Designing a nanobody against archaeal translation initiation factor 2 subunit beta

The target, translation initiation factor 2 subunit beta: MAEYDYDELLNRAQNEVKDPEKTQKSRFEIPKADVYKEGNVTIINNLLTIAKKFNRDPDHLIKFLADKLGTSGKKKDEKASFKGSFSQNYINNRIKEYTETYLFCYECKSPDTRFVKVDDVKMLKCDACGARKSLQSVTK

The starting nanobody, numbered sequentially rather than by an antibody scheme: QLQLVESGGGLVQAGGSLRLSCTASGSFYPVGWFRQGPGKEREFVAYISRITGRTYYADSVKGRFTISRDNAKNTLYLQMNSLKSEDTAVYYCAAQPSPNSFEEVWGKGTRVTVSS

Predicted structure:
């Protein structure tokens, strides 16, 4: 009889493709913001797509950006708007800060992280190395 | 309202195989499997990242279990091969209720019994 069935062959192919050593050299690419200005309002057309890429709530990302930009922000349809005039590069740098704070593991830098709550303590948990980092409260 | 429905558990002899399924409705997104053996605490089995698609396994199941996902059906699978008596447990599917959720939601579990 064959040494493997169909499920075993598929599993081996998937594991080879998903081998962390072979794919860890791949960079996790942070999407660039698509910025449009309308009067004294800056609009990020693809905010929801960016948040989805990070597996994060768009409202969490919007609140972070509003705080860093020193302004107010709100979700409008599938976009985000912020009072004031901000360049695309400035916004992209703030999004990079978001990933360093709330996405990348502080120990191993893997983006495979998620928010967890343990005994009412909010934490960033890394699924690659198992590290946990207590999150500071940034609520208003 | 969201429902997580695990299925596929049962009685199987050592060395055998089972495939567990977890289907979610609504906004919940199944991402992992946990299990609880008799008299033991719940333990991690397998996880698939929503961000990169990478899979992660407890050492006790590496090489024997495979996690996968059918995004069209919002269904998470656990293929369990070469089962051992130590794998006897209630298996729980874990899902995220939203992308930034600090809490996971578990299903009611499906029982797997591995007999010698």
């Amino acid at each position: 009889m064959a040494e493997y069935d169909y499920d075993e062959l598929l599993n081996r192919a998937q594991n080879e493709v998903k081998d962390p050593e072979k794919t860890q050299k791949s960079r996790f690419e942070i999407p660039k913001a698509d910025v449009y200005k309308e009067g004294n309002v800056t609009i990020i057309n693809n905010l929801l797509t960016i948040a989805k890429k990070f597996n994060r709530d768009p409202d969490h990302l919007i609140k972070f950006l509003a705080d860093k930009l020193g302004t107010s922000g709100k979700k409008k349809d599938e976009k985000a708007s912020f009072k004031g005039s901000f360049s695309q590069n400035y916004i992209n740098n703030r999004i990079k800060e978001y990933t360093e704070t709330y996405l990348f593991c502080y120990e191993c830098k893997s983006p495979d992280t998620r928010f967890v709550k343990v005994d009412d303590v909010k934490m960033l948990k890394c699924d690659a190395c198992g590290a946990r980092k207590s999150l500071q409260s940034v609520t208003k | 309202q969201l429902q997580l429905v695990e299925s596929g558990g049962g009685l199987v002899q050592a060395g055998g195989s089972l495939r567990l399924s977890c289907t979610a409705s609504g906004s919940f997104y199944p991402v992992g499997w946990f299990r609880q053996g008799p008299g033991k605490e719940r333990e991690f089995v397998a996880y698939i990242s929503r961000i990169t698609g990478r899979t992660y396994y407890a050492d006790s199941v590496k090489g024997r279990f495979t996690i996968s996902r059918d995004n069209a059906k919002n269904t998470l699978y656990l293929q369990m091969n070469s089962l051992k008596s130590e794998d006897t447990a209630v298996y729980y599917c874990a899902a995220q209720p939203s992308p930034n959720s600090f809490e996971e939601v578990w299903g009611k579990g499906t029982r797997v019994t591995v007999s010698s």

All structures and binding effects here are computed predictions, not experimental measurements.

Trial 1. The mutation R50→N lies in the binder's CDR2 loop, where the arginine rests against target N55 and hydrogen-bonds to it. By the model's reckoning, the variant is a stronger binder than the starting design. N50 still touches N55, without the hydrogen bond. Binder Q96 switches its own hydrogen bond from N55 to the backbone of target F115, and binder Y47 leaves target R114. A compact, neutral side chain may fit more easily beside this target loop. The variant becomes the template, the best design so far, on which further mutations are made.

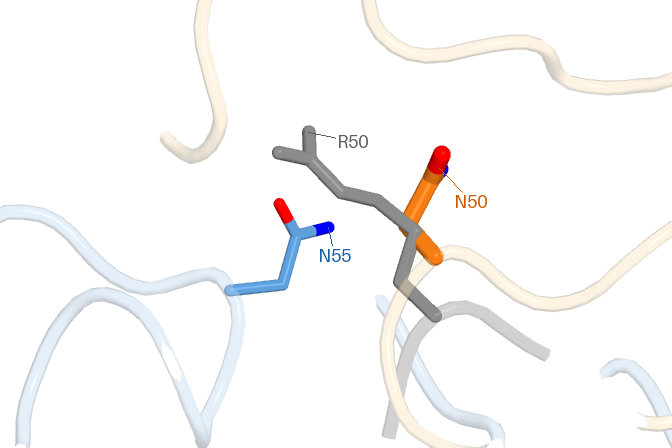
R50→N beside target N55, with the old side chain in gray, the new one in orange and the target in blue. Here and below, any dashes link polar atoms that lie close in one sampled model; the text goes by what most predictions agree on, which may be fewer bonds.

Trial 2. Y47→F removes a hydroxyl from the strand leading into CDR2, where the tyrosine lies against target D127 and hydrogen-bonds to it. If this mutation is introduced, binding is predicted to stay about the same. F47 keeps the contact with D127, although the binder shifts on the target. The hydroxyl therefore seems dispensable. The template is unchanged.

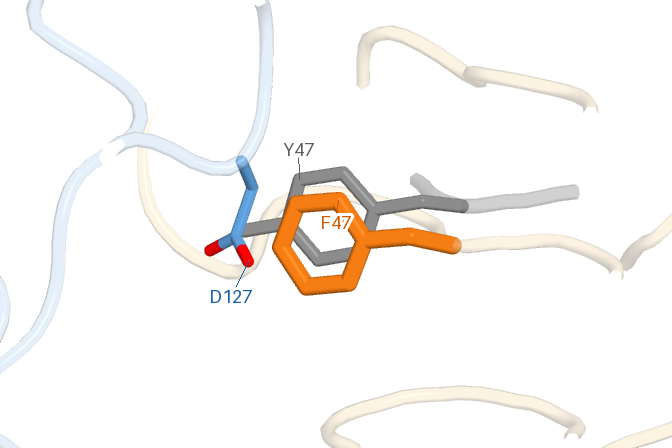
Y47→F beside target D127.

Trial 3. N50→I/T52→D changes CDR2 at N50, which touches target N55, and at T52, which hydrogen-bonds to target D112. The predicted effect on binding is strongly unfavorable. The model finds no reliable placement for the binder, so there are no new contacts to read. An aspartate facing D112 would plausibly replace a hydrogen bond with charge repulsion, but the isoleucine may share the blame. Neither mutation is kept.

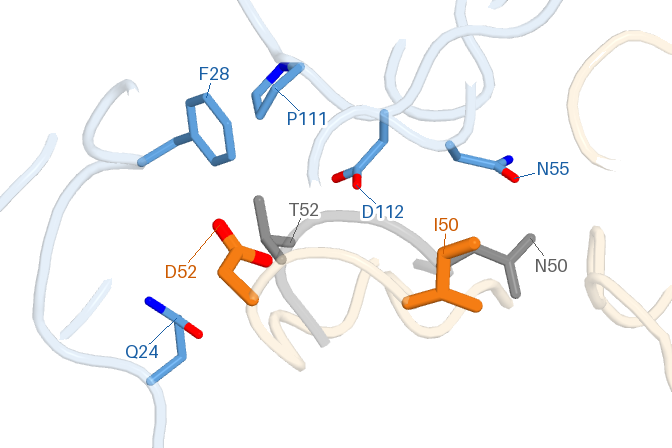
N50→I/T52→D with target Q24, F28, N55, P111 and D112.

Trial 4. Y47→F/E104→Q removes the hydroxyl that bonds to target D127 and neutralizes a CDR3 glutamate that forms a salt bridge with target R114. Set against the template, the variant has superior predicted binding. F47 still lies against D127, while Q104 only grazes target R114 and V116. Since Y47→F alone makes little difference, the gain probably comes from E104→Q or from the combination. The contacts do not explain why giving up a salt bridge helps. Both mutations enter the template.

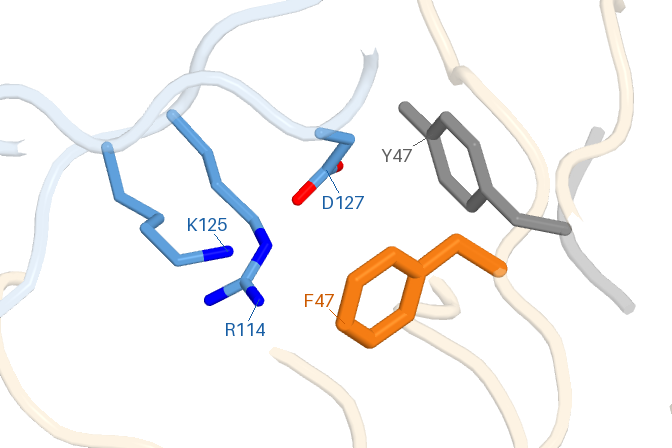
Y47→F with target R114, K125 and D127.

Trial 5. T52→I/S101→I puts hydrophobic side chains in place of T52, a hydrogen-bond partner of target D112, and S101, which brushes target F115 from CDR3. The model rates the variant a much weaker binder than the template and cannot settle on a bound arrangement. Isoleucine has no hydroxyl to offer D112, a plausible cause, though added bulk at position 101 could also matter. The template stands.

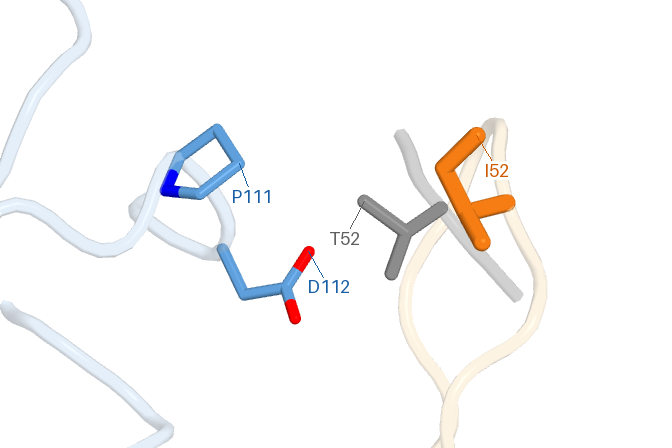
T52→I near target P111 and D112, with the variant laid onto the template's pose.

Trial 6. N50→Q lengthens by one methylene the amide side chain that rests on target N55. With this mutation, binding is expected to weaken sharply. Q50 makes only slight contact with N55. Farther away, binder R54 loses its salt bridge with target D112, and binder F102 loses its backbone hydrogen bond with target K117. A poor local fit may thus spread across the interface, although length alone is an unlikely explanation, since the starting design holds both bonds with the longer arginine. The template keeps N50.

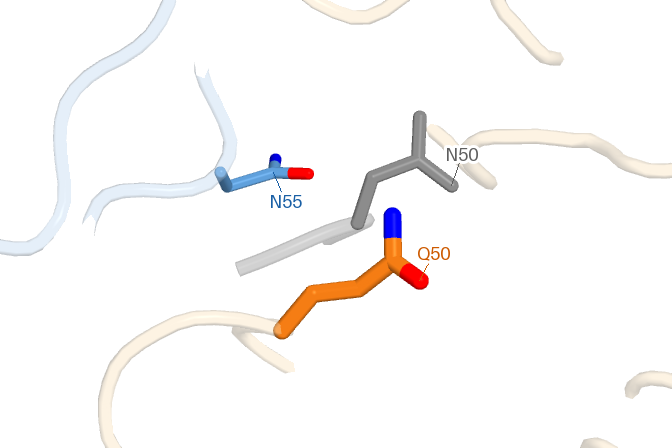
N50→Q beside target N55.

Trial 7. N100→S/S101→G shrinks neighboring CDR3 residues. N100 contacts target R56, D57 and F115 and hydrogen-bonds to the D57 backbone, while S101 skims F115. The computed verdict is strongly unfavorable. S100 retains the bond to D57, but binder N50 parts from target N55, binder Y56 no longer rests on target D112, and the backbone bond from binder F102 to target K117 disappears. Binder framework residues F34 and Q36 now reach target L9 and Y4, respectively. A more flexible CDR3 may seat the binder less well, but the effects of the mutations cannot be separated. Both are dropped.

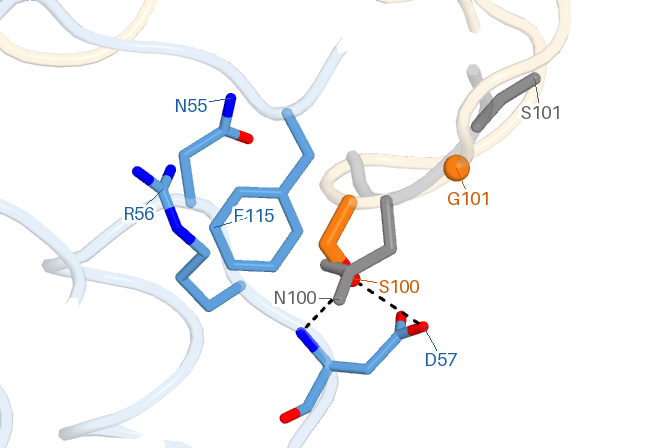
N100→S/S101→G with target N55, R56, D57 and F115, the old binder laid onto the new pose.

Trial 8. S49→D places a carboxylate at the start of CDR2, where the serine sits against target D112 and hydrogen-bonds to it. Compared with the template, the variant is far inferior in predicted binding. No dependable complex emerges. The likely reason is that a hydrogen-bond donor has become a negative charge directly beside another one. S49 stays.

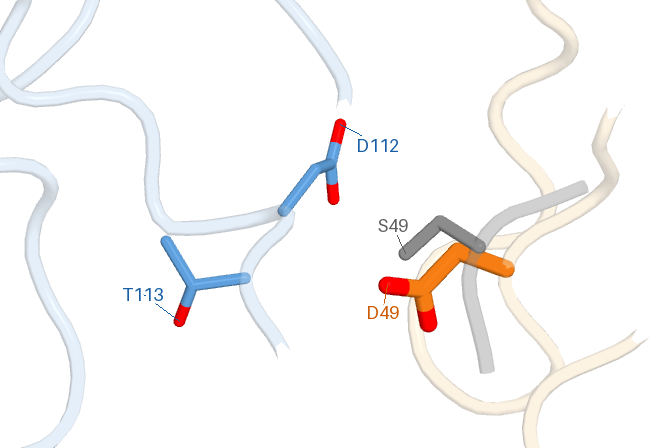
S49→D near target D112 and T113, with the variant laid onto the template's pose.

Trial 9. N100→K puts a long, positive side chain where the asparagine meets target R56, D57 and F115. In the model's estimate, this variant is a weaker binder than the template. K100 touches D57 and forms a salt bridge with target D59, but gives up the bond to the D57 backbone and the contacts with R56 and F115. Elsewhere, binder Y29 replaces N50 against target N55, binder T52 gains target P111, and binder Y56 loses target D127. The new charge pair apparently does not repay this rearrangement, and the mutation is set aside.

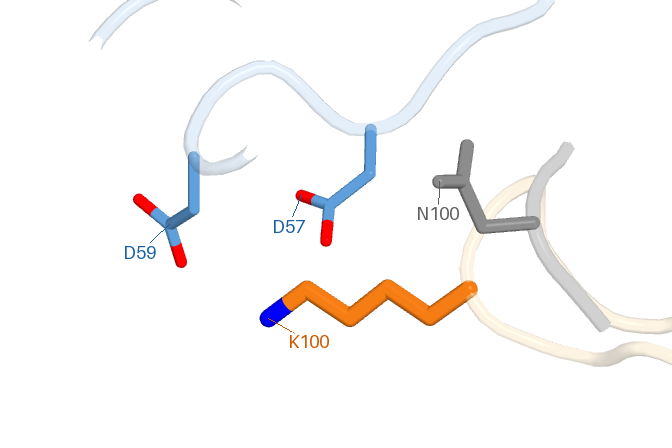
N100→K with target D57 and D59, the old binder laid onto the new pose.

Trial 10. N100→G removes the same side chain altogether, the one lying against target R56, D57 and F115. If glycine is introduced here, binding is predicted to improve. The G100 backbone now hydrogen-bonds to the backbone of target N55, and binder P99 pairs likewise with target D57. Binder Q96 also regains its hydrogen bond to N55. Glycine's small size and wide range of backbone angles probably let CDR3 lie close enough to the target loop for the main chains to pair. The mutation joins the template.

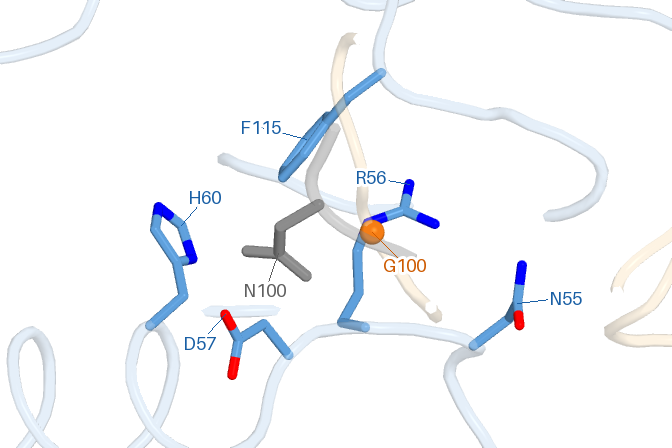
N100→G with target N55, R56, D57, H60 and F115.

Trial 11. R54→G/F102→H alters both CDR2 and CDR3. R54 forms a salt bridge with target D112, while F102 nestles among target F115, V116, K117, K122 and L135 and shares a backbone hydrogen bond with K117. For binding, the prediction is strongly unfavorable. The binder moves, G54 scarcely reaches target Q24 and D112, and H102 keeps only V116 and K117, without the backbone bond. Binder P99 also loses target R56 and D57, and binder V31 loses target R114. The missing salt bridge, the more polar ring or both could be responsible. Neither mutation is carried forward.

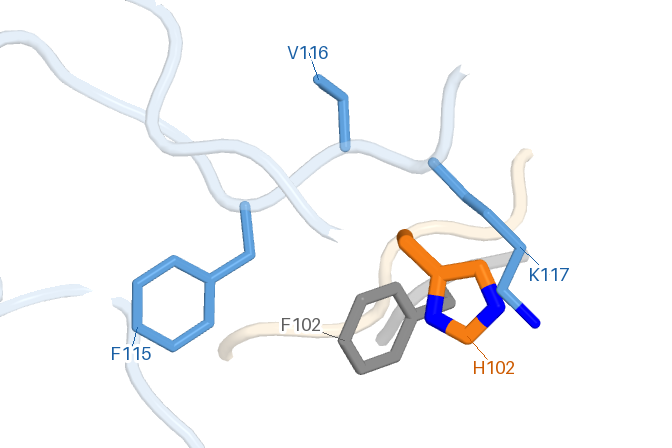
F102→H with target F115, V116 and K117, the old binder laid onto the new pose.

Trial 12. P99→I replaces the CDR3 proline that rests on target N55 and R56 and pairs with the D57 backbone. Set beside the template, the variant is about equal in modelled binding. I99 keeps N55 and R56 and adds target K52, but the backbone bonds from binder positions 99 and 100 are gone. Broader side-chain contact may offset their loss. The template retains P99.

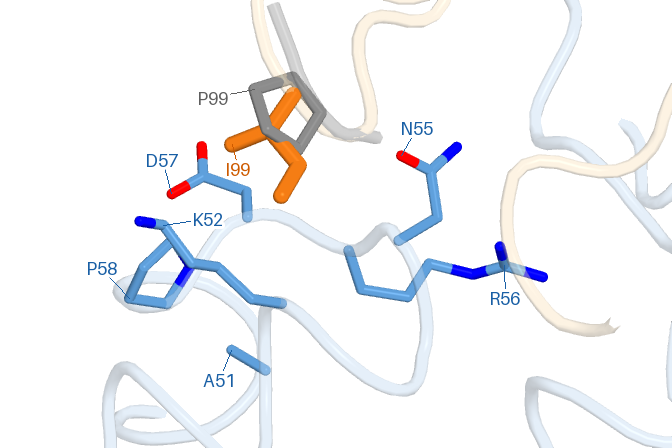
P99→I among target residues including K52, N55, R56 and D57.

Trial 13. N50→D/S101→D adds negative charge at N50, which contacts target N55, and at S101, which lightly touches target F115. By the model's account, the variant binds more weakly than the template. D50 has no lasting contact with the target, D101 remains at the fringe of F115, and binder Q96 loses its hydrogen bond to N55. The losses around N55 suggest a problem at position 50, but neither mutation is tested alone. Both are discarded.

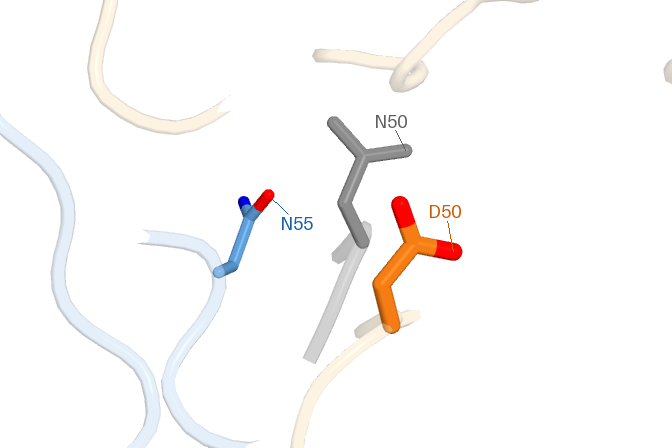
N50→D beside target N55.

Trial 14. P99→Q/G100→D changes the CDR3 residues whose backbones pair with target D57 and N55, respectively. With these mutations in place, binding is expected to weaken greatly. Q99 still rests on target N55 and R56, but both backbone bonds vanish and D100 sits against the like charge of D57. The binder repositions, bringing its Y29 onto N55 and redirecting its Q96 from N55 to the target F115 backbone. Repulsion and an altered loop shape are both plausible causes. The template is left as it is.

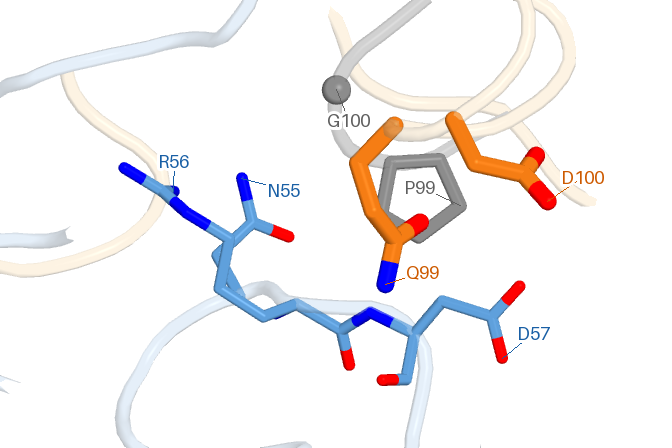
P99→Q/G100→D with target N55, R56 and D57, the old binder laid onto the new pose.

Trial 15. F102→A removes the aromatic ring from the CDR3 residue that contacts target F115, V116, K117, K122 and L135. The prediction is essentially no effect on binding. A102 still touches F115, V116 and K122 and preserves the backbone bond with K117. Binder E103 settles against K117, while binder P99 loses contact with target N55. The main chain at position 102 may therefore matter more than the ring. With no clear gain, the template keeps F102.

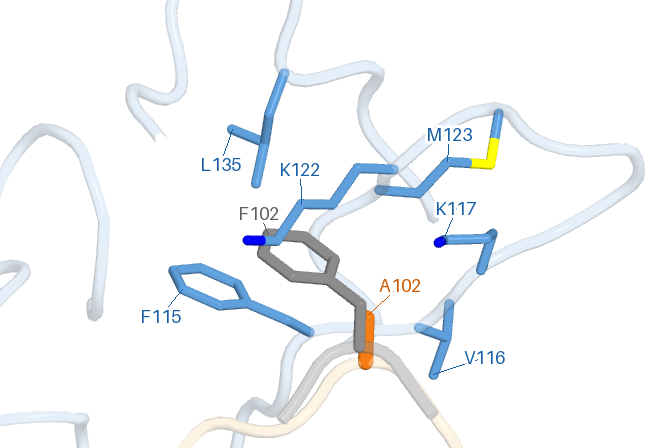
F102→A with target F115, V116, K117, K122, M123 and L135.

The best design overall comes from trial 10. It carries Y47→F/R50→N/N100→G/E104→Q, has a confidently modelled interface and is predicted to bind far better than the starting nanobody.

Its sequence: QLQLVESGGGLVQAGGSLRLSCTASGSFYPVGWFRQGPGKEREFVAFISNITGRTYYADSVKGRFTISRDNAKNTLYLQMNSLKSEDTAVYYCAAQPSPGSFEQVWGKGTRVTVSS

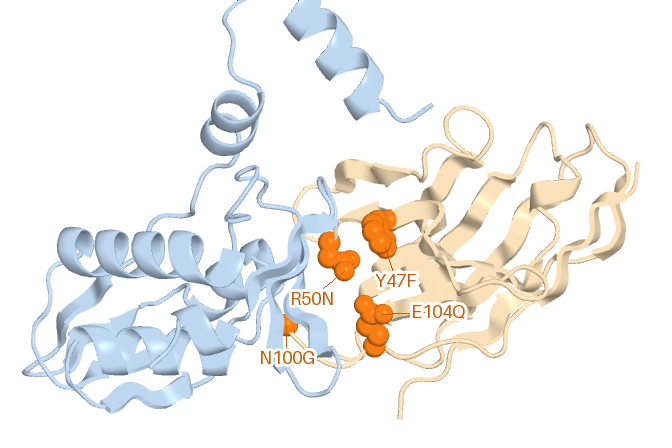
The final complex, with the target in pale blue, the binder in pale orange and the side chains that differ from the start as orange spheres.

The predictions favor a binder that surrounds target D112 with hydrogen-bond donors and positive charge, here the hydroxyls of S49, T52 and Y56 and the arginine R54. Nearby, binder I51 supplies a hydrophobic contact with target F28, F54 and P111, though it is never varied. Asparagine is the best residue tried at binder position 50, and the ring at position 47 meets target D127 without needing a hydroxyl.

In CDR3, the predictions favor main-chain pairing. Glycine at position 100 appears to let the loop bond to the backbone of target N55 and D57, with binder Q96 also bonding to N55. Position 99 accepts proline or isoleucine, and position 102 accepts phenylalanine or alanine, both of which keep the backbone bond to target K117. Binder E103 forms a salt bridge with that lysine, and a neutral Q104, adopted together with F47, hydrogen-bonds to target R114 in the final model.

The predictions disfavor an acid at binder position 49, glutamine at 50, lysine at 100 and changes that break the backbone bond to target K117. On the less direct evidence of paired mutations, they also argue against removing binder T52 or R54 and against placing an acid next to target D57.